# Designing a minibinder for an MmcQ/YjbR family protein

The target is an MmcQ/YjbR family DNA-binding protein from Opitutae, possibly a single domain of it. Its binding site spans strands and loops that mix aromatic, aliphatic and charged side chains.

Target sequence: MNVSRTSALRPKAVKPEHPLQWLAEPLLDEPTFVLKSWFGGRTLMLRGMHCLFLTTQGEPWQGVLACTFHEHQASLRAEIPALVQHPILRKWLYLPETSEFFERDAKHLVQLVKDRDPRLGIPPSPKKKRAAKKVRFGDKL

The binder has 81 residues and three helices. Its starting sequence is: QNYKKRLKRLIAMLQIMLKALKNDPSPESEELASLIRKLIRRLRKAGGADEDELSKKVKDARNEFEDVFEEMMDDFEDDEQ

Modelled complex:
Amino acid sequence: MNVSRTSALRPKAVKPEHPLQWLAEPLLDEPTFVLKSWFGGRTLMLRGMHCLFLTTQGEPWQGVLACTFHEHQASLRAEIPALVQHPILRKWLYLPETSEFFERDAKHLVQLVKDRDPRLGIPPSPKKKRAAKKVRFGDKL
Amino acid sequence: QNYKKRLKRLIAMLQIMLKALKNDPSPESEELASLIRKLIRRLRKAGGADEDELSKKVKDARNEFEDVFEEMMDDFEDDEQ
């Protein structure tokens, strides 16, 4: 009857102390806003879509990534010239923390999210199971 | 020679993520780290390929990483009830 479940299970202490988390302040009053931890960074979600990814792991993972698609890159870069295509995640744009006007430009990206700009945000993928081999347990993943 | 530099830069950038994942251990981090190690191995083996083949392998590795990275953003959502 007692499957091992983590009785001390606290899904990672929810401490919103990412170095760039202050960027999320304008979104805190949005009913659909979610701040989610991911790979040592934070994804800022609105209306169920991943809009920005905050990361301070070292270049090219040091700043703000704008979650977007190739078709929007030109117009976003025209609006915020410091944005560059991310060198690995090529659909996304990257605002390096070392850019000259990082704070202003990062706030600009956040305002676009708050305004529900259609160029920002990727819908979540359908659930993929990593538990193809666990489907028989009936346990949660 | 330009493509060899791009290959080395891709490997270096992937290694930076790999180090970051070691500092944030989780099942998700381990899964992505495993992918990164596989991609780095493939890229290093491609170092002797001609320019067209190398360009394709770099593009394929980057595309594979990008696809998996985006899918994993949702795969390890919390089990909160």

The target's strands supply Trp38, His50 and Phe53 to the site, while its loops supply Phe39, Trp61, Ile88, Leu89, Arg90, Lys91 and Trp92, among others. Every structure and binding effect described here is computed, not measured. Each mutant is made from the best design so far and compared with it.

## 1. Glu31Leu

Q: Is Glu31Leu predicted to improve or worsen binding to the target?

A: Worsen it. Binder Glu31, in helix 2, forms a salt bridge with target Arg130, whereas leucine finds no lasting partner. Binder Phe65 also loses contact with target Trp61. Giving up a charge pair for nothing probably explains the decline.

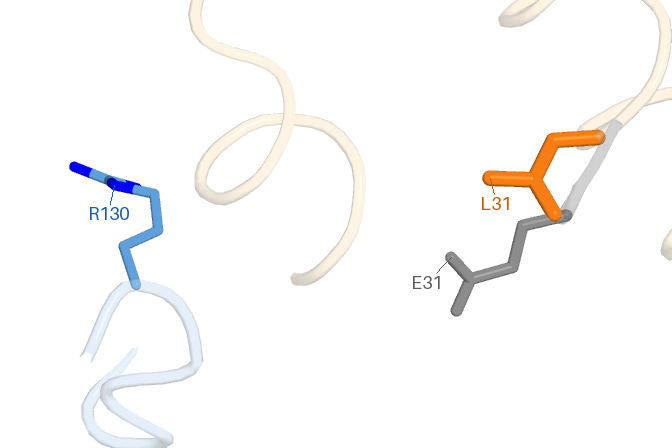
Glu31Leu beside target Arg130, with the old side chain gray, the new one orange and target residues blue. Throughout, dashed lines are the polar contacts of just the one model drawn; a bond that most other predictions lack is treated as absent in the text.

## 2. Ser29Asp

Q: Does Ser29Asp favor or disfavor modelled binding?

A: It disfavors it. At this helix 2 position, either residue only grazes target Phe39. The binder shifts, however, gaining contacts with target Phe39 and Lys36 while its Asp24 loses a hydrogen bond to target Gly40 and its Ile16 leaves target Trp61. The cost may therefore be indirect.

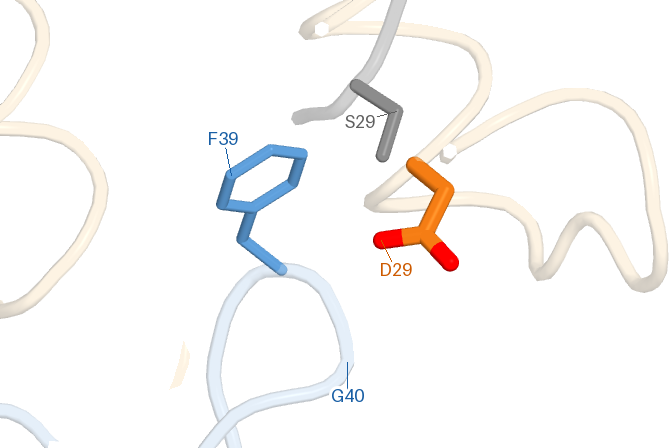
Ser29Asp with target Phe39 and Gly40.

## 3. Arg62Ile

Q: Suppose Arg62Ile is introduced. What happens to predicted binding?

A: Probably very little, and the mutation is not kept. Binder Arg62, in helix 3, rests against target Ile88 and the like-charged Arg90. Isoleucine keeps only the Arg90 contact, and the binder shifts, losing its salt bridge from Glu31. Relief from repulsion may roughly offset the losses.

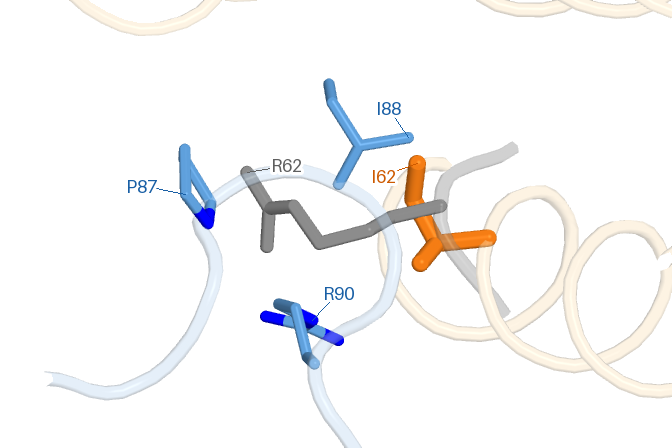
Arg62Ile with target Pro87, Ile88 and Arg90.

## 4. Asp24Tyr

Q: A quick check on Asp24Tyr: predicted gain, loss or wash?

A: Loss. Asp24, in a binder loop, hydrogen-bonds to the backbone of target Gly40. Tyrosine lies against target Phe39, Gly40 and Gln57 but lacks that bond, and the binder moves, breaking the salt bridge to target Arg130. Extra surface seems a poor substitute for these polar links.

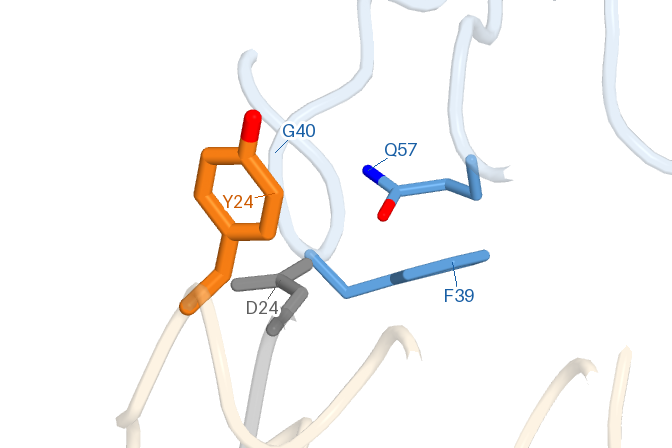
Asp24Tyr with target Phe39, Gly40 and Gln57.

## 5. Met73Arg/Phe76Leu

Q: Assume Met73Arg/Phe76Leu is introduced. Is binding predicted to drop?

A: No, it is predicted to stay level, and the pair is not kept. In helix 3, arginine retains methionine's contacts with target Trp38, His50 and Trp92, adding Ile122 and a backbone hydrogen bond to His50. Binder loop residue Phe76 has no steady partner, while leucine meets target Trp38 and makes a backbone hydrogen bond to Lys36. The contacts do not explain why these additions bring no gain.

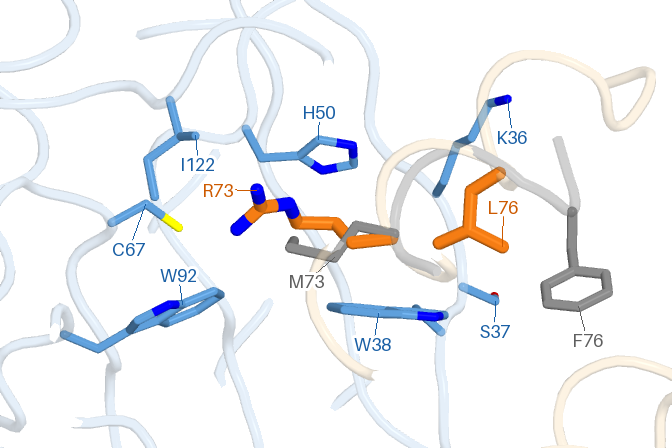
Met73Arg/Phe76Leu with target Lys36, Trp38, His50, Trp92 and Ile122.

## 6. Phe69Leu

Q: Does Phe69Leu improve or worsen computed binding?

A: It worsens it. Binder Phe69, in helix 3, nestles among target Trp38, Phe39, Leu89 and Trp92. Leucine misses Trp92, and the shifted binder loses its salt bridges to target Arg130. This aromatic cluster appears to suit a broad ring better than a smaller branched chain.

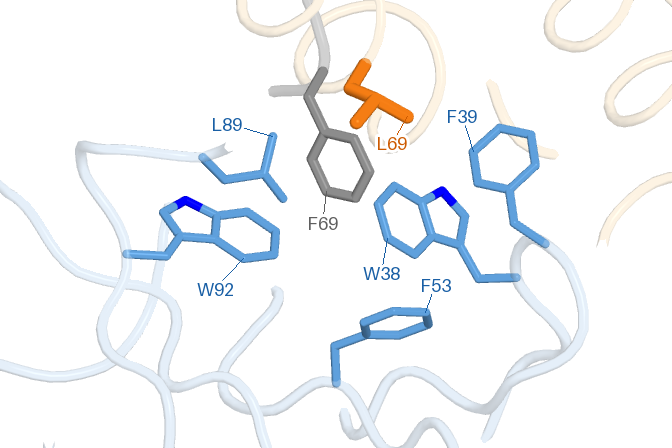
Phe69Leu with target Trp38, Phe39, Phe53, Leu89 and Trp92.

## 7. Asp24Gln

Q: Is Asp24Gln expected to favor binding or disfavor it?

A: Disfavor it. Glutamine preserves the binder loop's hydrogen bond to the backbone of target Gly40 but no longer sits snugly against that residue. Taken with the tyrosine mutant, this suggests that short aspartate works by supplying the bond and the close fit together.

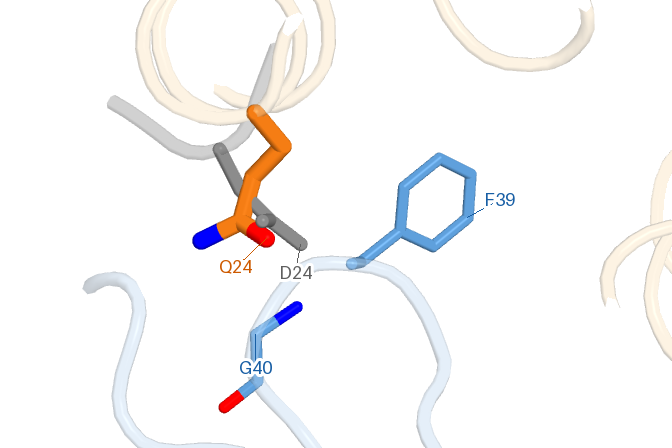
Asp24Gln with target Phe39 and Gly40.

## 8. Asp74Asn

Q: Suppose the binder carries Asp74Asn. What happens to its binding?

A: It is predicted to improve, making this the best design so far. Binder Asp74, in helix 3, touches target Pro124 and hydrogen-bonds to the backbone of Ser125. Asparagine instead leans on target Ile122, and binder Ile16 gains contact with target Gln57. A neutral amide may be easier than a charge to place beside a hydrophobic side chain.

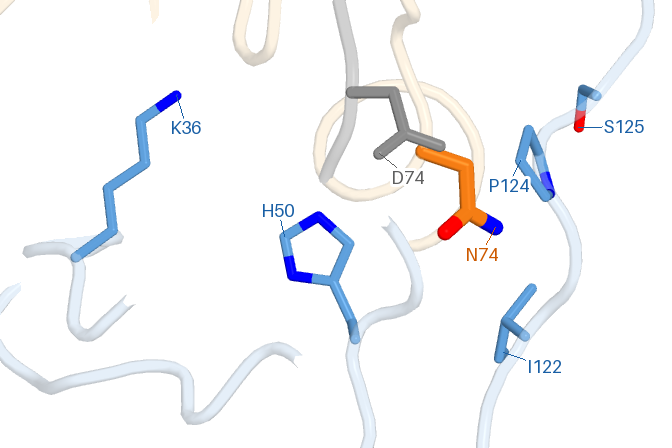
Asp74Asn with target His50, Ile122, Pro124 and Ser125.

## 9. Ser29Asp/Phe76Tyr

Q: Is Ser29Asp/Phe76Tyr a computed gain, loss or wash?

A: A large loss. Unlike phenylalanine, binder Tyr76 settles against target Lys36 and Trp38, while position 29 stays at the fringe of the interface. The binder shifts and its Asp24 loses the hydrogen bond to target Gly40. Ser29Asp alone breaks the same bond, so it probably contributes, though tyrosine's share is unknown.

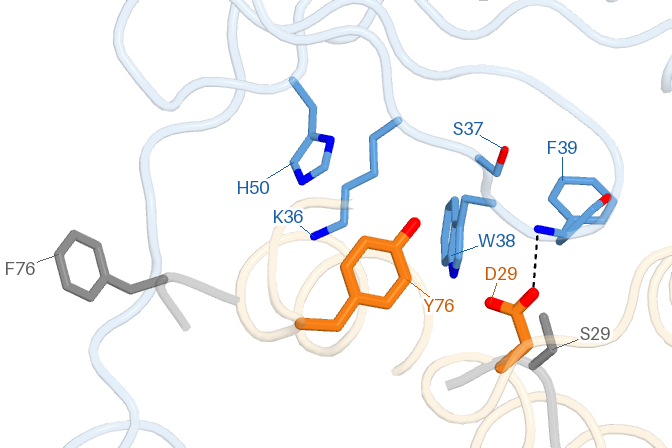
Ser29Asp/Phe76Tyr with target Lys36, Trp38 and Phe39, the old binder superimposed on the new pose.

## 10. Met72Ala/Phe76Leu

Q: With Met72Ala/Phe76Leu in place, is binding predicted to drop?

A: Yes, sharply. Binder Met72, in helix 3, lies against target Phe39, whereas alanine meets Trp38 in a shifted pose. Leucine links the binder's previously unengaged position 76 to target Lys36 and Trp38, but binder Asp75 loses its salt bridge to target Arg130. Since Phe76Leu also appears in a neutral pair, shortening Met72 is the likelier cause, although neither mutation is tested alone.

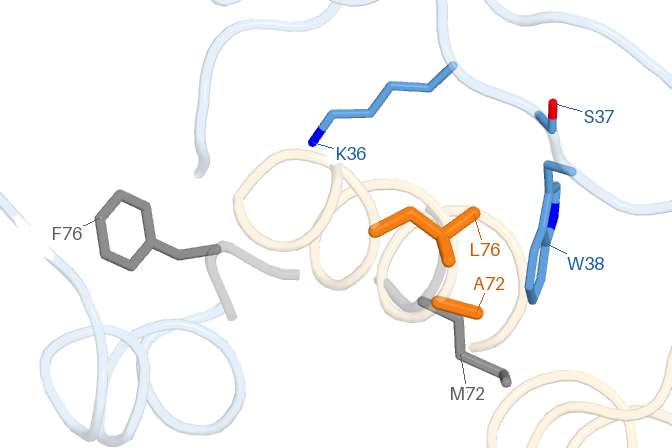
Met72Ala/Phe76Leu with target Lys36, Ser37 and Trp38, the old binder superimposed on the new pose.

## 11. Glu28Asp/Glu66Arg

Q: Does Glu28Asp/Glu66Arg improve or worsen predicted binding?

A: It worsens it. In helix 2, binder position 28 trades target Trp38 for Phe39. In helix 3, arginine keeps Glu66's contact with target Leu89 but loses its hydrogen bonds to the backbone of target Arg90 and Lys91. Arginine cannot accept those bonds and brings positive charge to a basic loop, a plausible cost, though either mutation could matter.

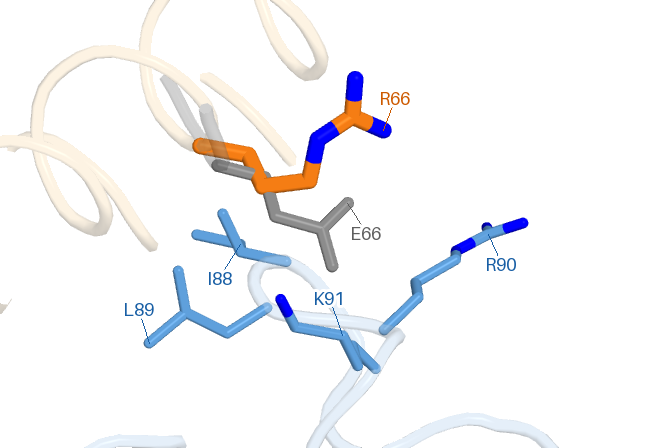
Glu66Arg with target Ile88, Leu89, Arg90 and Lys91.

## 12. Phe69Asn

Q: Does Phe69Asn favor or disfavor predicted binding?

A: It strongly disfavors it. In the best design so far, Phe69 contacts target Phe39, Leu89 and Trp92. With asparagine, the binder cannot be placed reliably, so its contacts are unknown. A small polar amide is presumably ill suited to this hydrophobic patch.

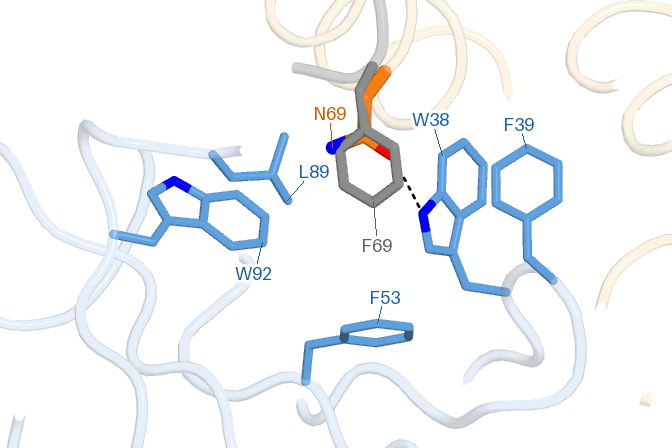
Phe69Asn with target Trp38, Phe39, Phe53, Leu89 and Trp92.

## 13. Ile16Asn/Met73Thr

Q: Suppose Ile16Asn/Met73Thr is introduced. How does binding respond?

A: It is predicted to improve, and both mutations join Asp74Asn in the best design so far. Binder Ile16, in helix 1, touches target Gln57, Gly58 and Trp61; asparagine keeps Gly58 and hydrogen-bonds to the backbone of Glu59. Binder Thr73 gives up methionine's contacts with target Trp38 and Phe39 but retains His50 and Trp92, including the backbone hydrogen bond to His50. The new polar bond, the more compact threonine or both may account for the gain.

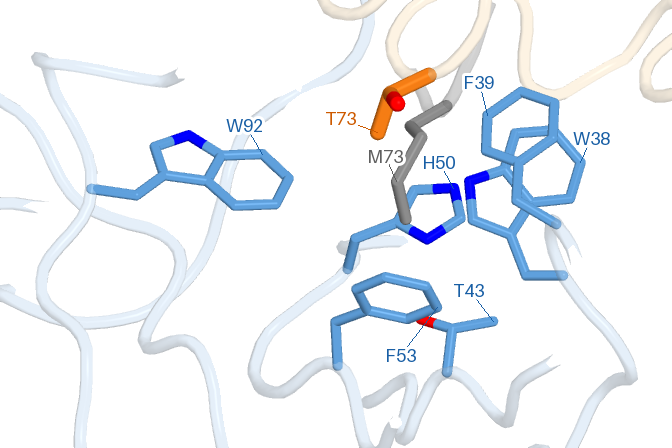
Met73Thr with target Trp38, Phe39, His50 and Trp92.

## 14. Phe65Leu/Glu77Asp

Q: A quick check on Phe65Leu/Glu77Asp: modelled gain, loss or wash?

A: A large loss. Binder Phe65, in helix 3, spans target Trp61, Ile88 and Leu89, while leucine reaches only Ile88. Binder Leu10 and Glu66 also lose contact with target Ile88 and Leu89, respectively. Binder loop position 77 goes from no steady contact to glancing ones, so losing the ring is the likelier cause.

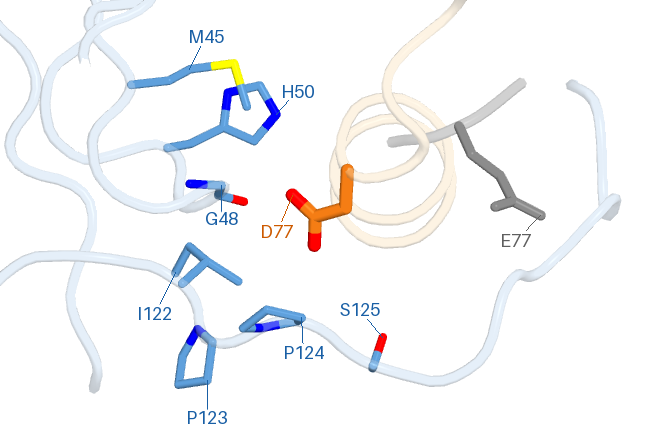
Glu77Asp with target Met45, His50, Ile122 and Pro124, the old binder superimposed on the new pose.

## 15. Phe76His/Glu77Asp

Q: Assume Phe76His/Glu77Asp is introduced. Is binding predicted to fall?

A: No, it is predicted to hold about level, and the pair is not kept. Binder Phe76 now rests on target Pro124, whereas histidine merely brushes target His50. Neither acid at binder position 77 has a stable partner. This loop seems tolerant, which strengthens the case against Phe65Leu in the previous mutant.

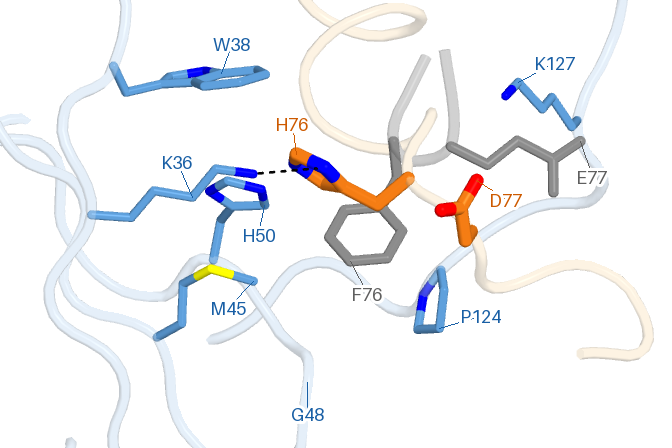
Phe76His/Glu77Asp with target Lys36, Trp38, His50 and Pro124.

## 16. Phe69Ala/Phe76Val

Q: Is Phe69Ala/Phe76Val expected to improve or worsen binding?

A: Worsen it greatly. Alanine loses target Trp92 and scarcely reaches Phe39 and Leu89, while valine loses target Pro124. Binder Asp24 also loses its hydrogen bonds to the target backbone. The other mutants at position 69 point to the missing ring there, though valine may add to the damage.

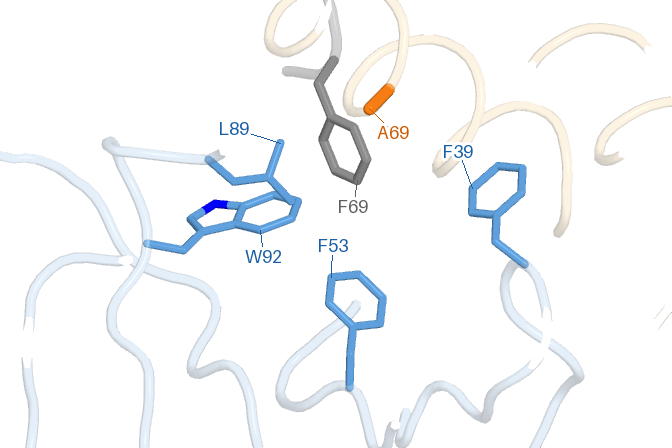
Phe69Ala with target Phe39, Phe53, Leu89 and Trp92.

## 17. Phe69Met

Q: Does Phe69Met favor or disfavor computed binding?

A: It strongly disfavors it. Methionine keeps the contacts with target Phe39 and Leu89 but, like leucine, misses Trp92. Hydrophobicity alone appears insufficient without the ring's shape and rigidity.

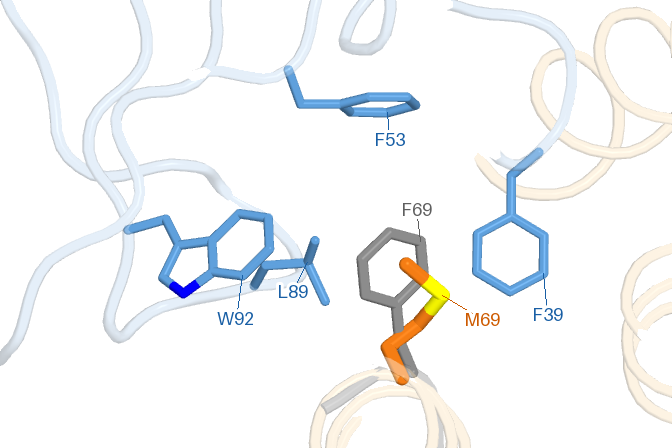
Phe69Met with target Phe39, Phe53, Leu89 and Trp92.

## 18. Met17Phe

Q: Suppose Met17Phe is introduced. What happens to modelled binding?

A: It changes little, so methionine stays. Binder Met17, in helix 1, touches target Trp61, and phenylalanine adds target Phe39 and Phe53. There seems to be room for a ring, but the contacts do not explain why it brings no advantage.

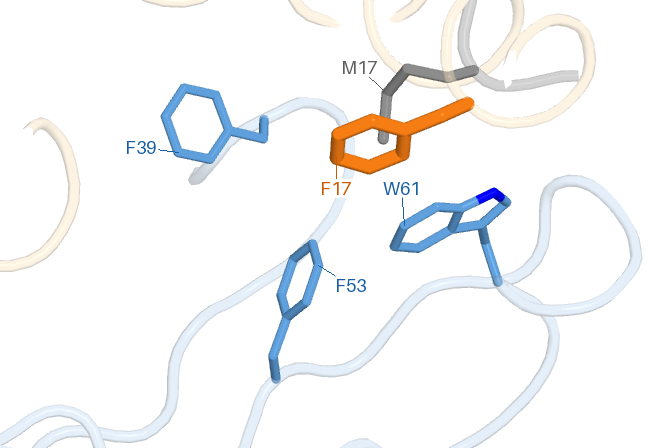
Met17Phe with target Phe39, Phe53 and Trp61.

## 19. Leu14Lys/Glu77Asp

Q: Is Leu14Lys/Glu77Asp a predicted gain, loss or wash?

A: A large loss. Binder Leu14, in helix 1, only skims target Ile88, and binder Glu77 has no steady partner. The mutant yields no trustworthy arrangement of the complex, so contacts cannot explain the result. Because Glu77Asp is tolerated alongside Phe76His, lysine is the stronger suspect, perhaps because its charge disturbs the packing of the binder's own helices.

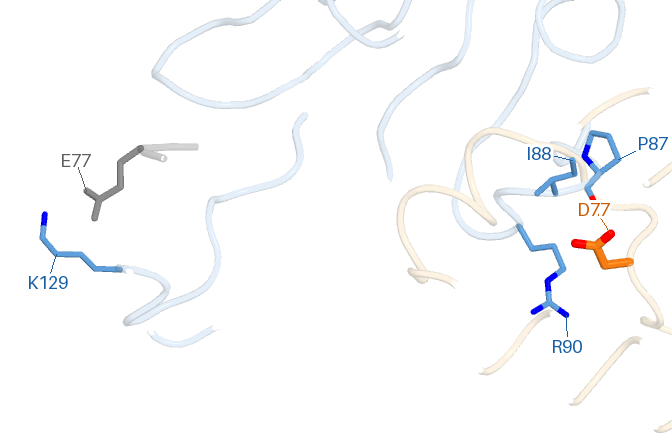
Glu77Asp with target Pro87, Ile88, Arg90 and Lys129, the mutant superimposed on the earlier design's pose.

## The resulting design

The overall best design is mutant 13, which carries Ile16Asn/Met73Thr/Asp74Asn. It is predicted to bind far better than the start, with a confidently modelled interface.

Final sequence: QNYKKRLKRLIAMLQNMLKALKNDPSPESEELASLIRKLIRRLRKAGGADEDELSKKVKDARNEFEDVFEEMTNDFEDDEQ

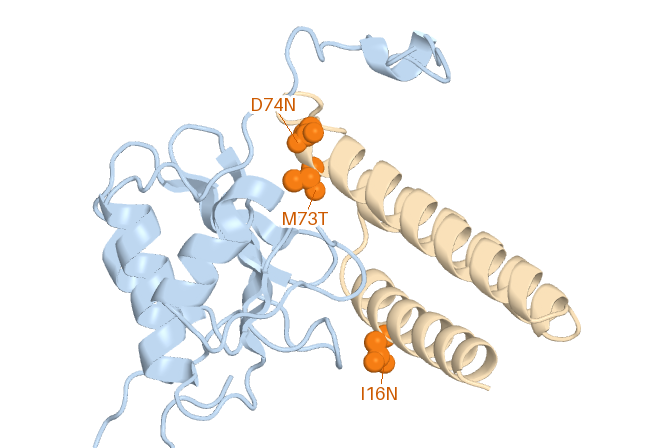
The final complex, with the target pale blue, the binder pale orange and the side chains of Ile16Asn/Met73Thr/Asp74Asn as orange spheres.

## What this target wants from a binder

The predictions favor aromatic anchors on helix 3. The clearest is binder Phe69, set against target Phe39, Leu89 and Trp92, where every replacement tried does worse. Paired mutations suggest also keeping the ring of binder Phe65 against target Trp61, Ile88 and Leu89, and the long side chain of binder Met72 against target Phe39.

Around these anchors, the predictions favor well-matched polar residues on the binder: a short Asp24 bonded to the backbone of target Gly40, an acidic Glu66 beside target Arg90, and neutral asparagine in place of Asp74. Binder Asn16 and Thr73 are favored as a pair, hydrogen-bonding to target Glu59 and His50, respectively.

The predictions argue against leucine at binder position 31, aspartate at 29, larger residues at 24 and probably a charge at 14. They also give little reason to pursue added contacts for their own sake, since mutants that gain them at binder positions 17 or 76 do no better.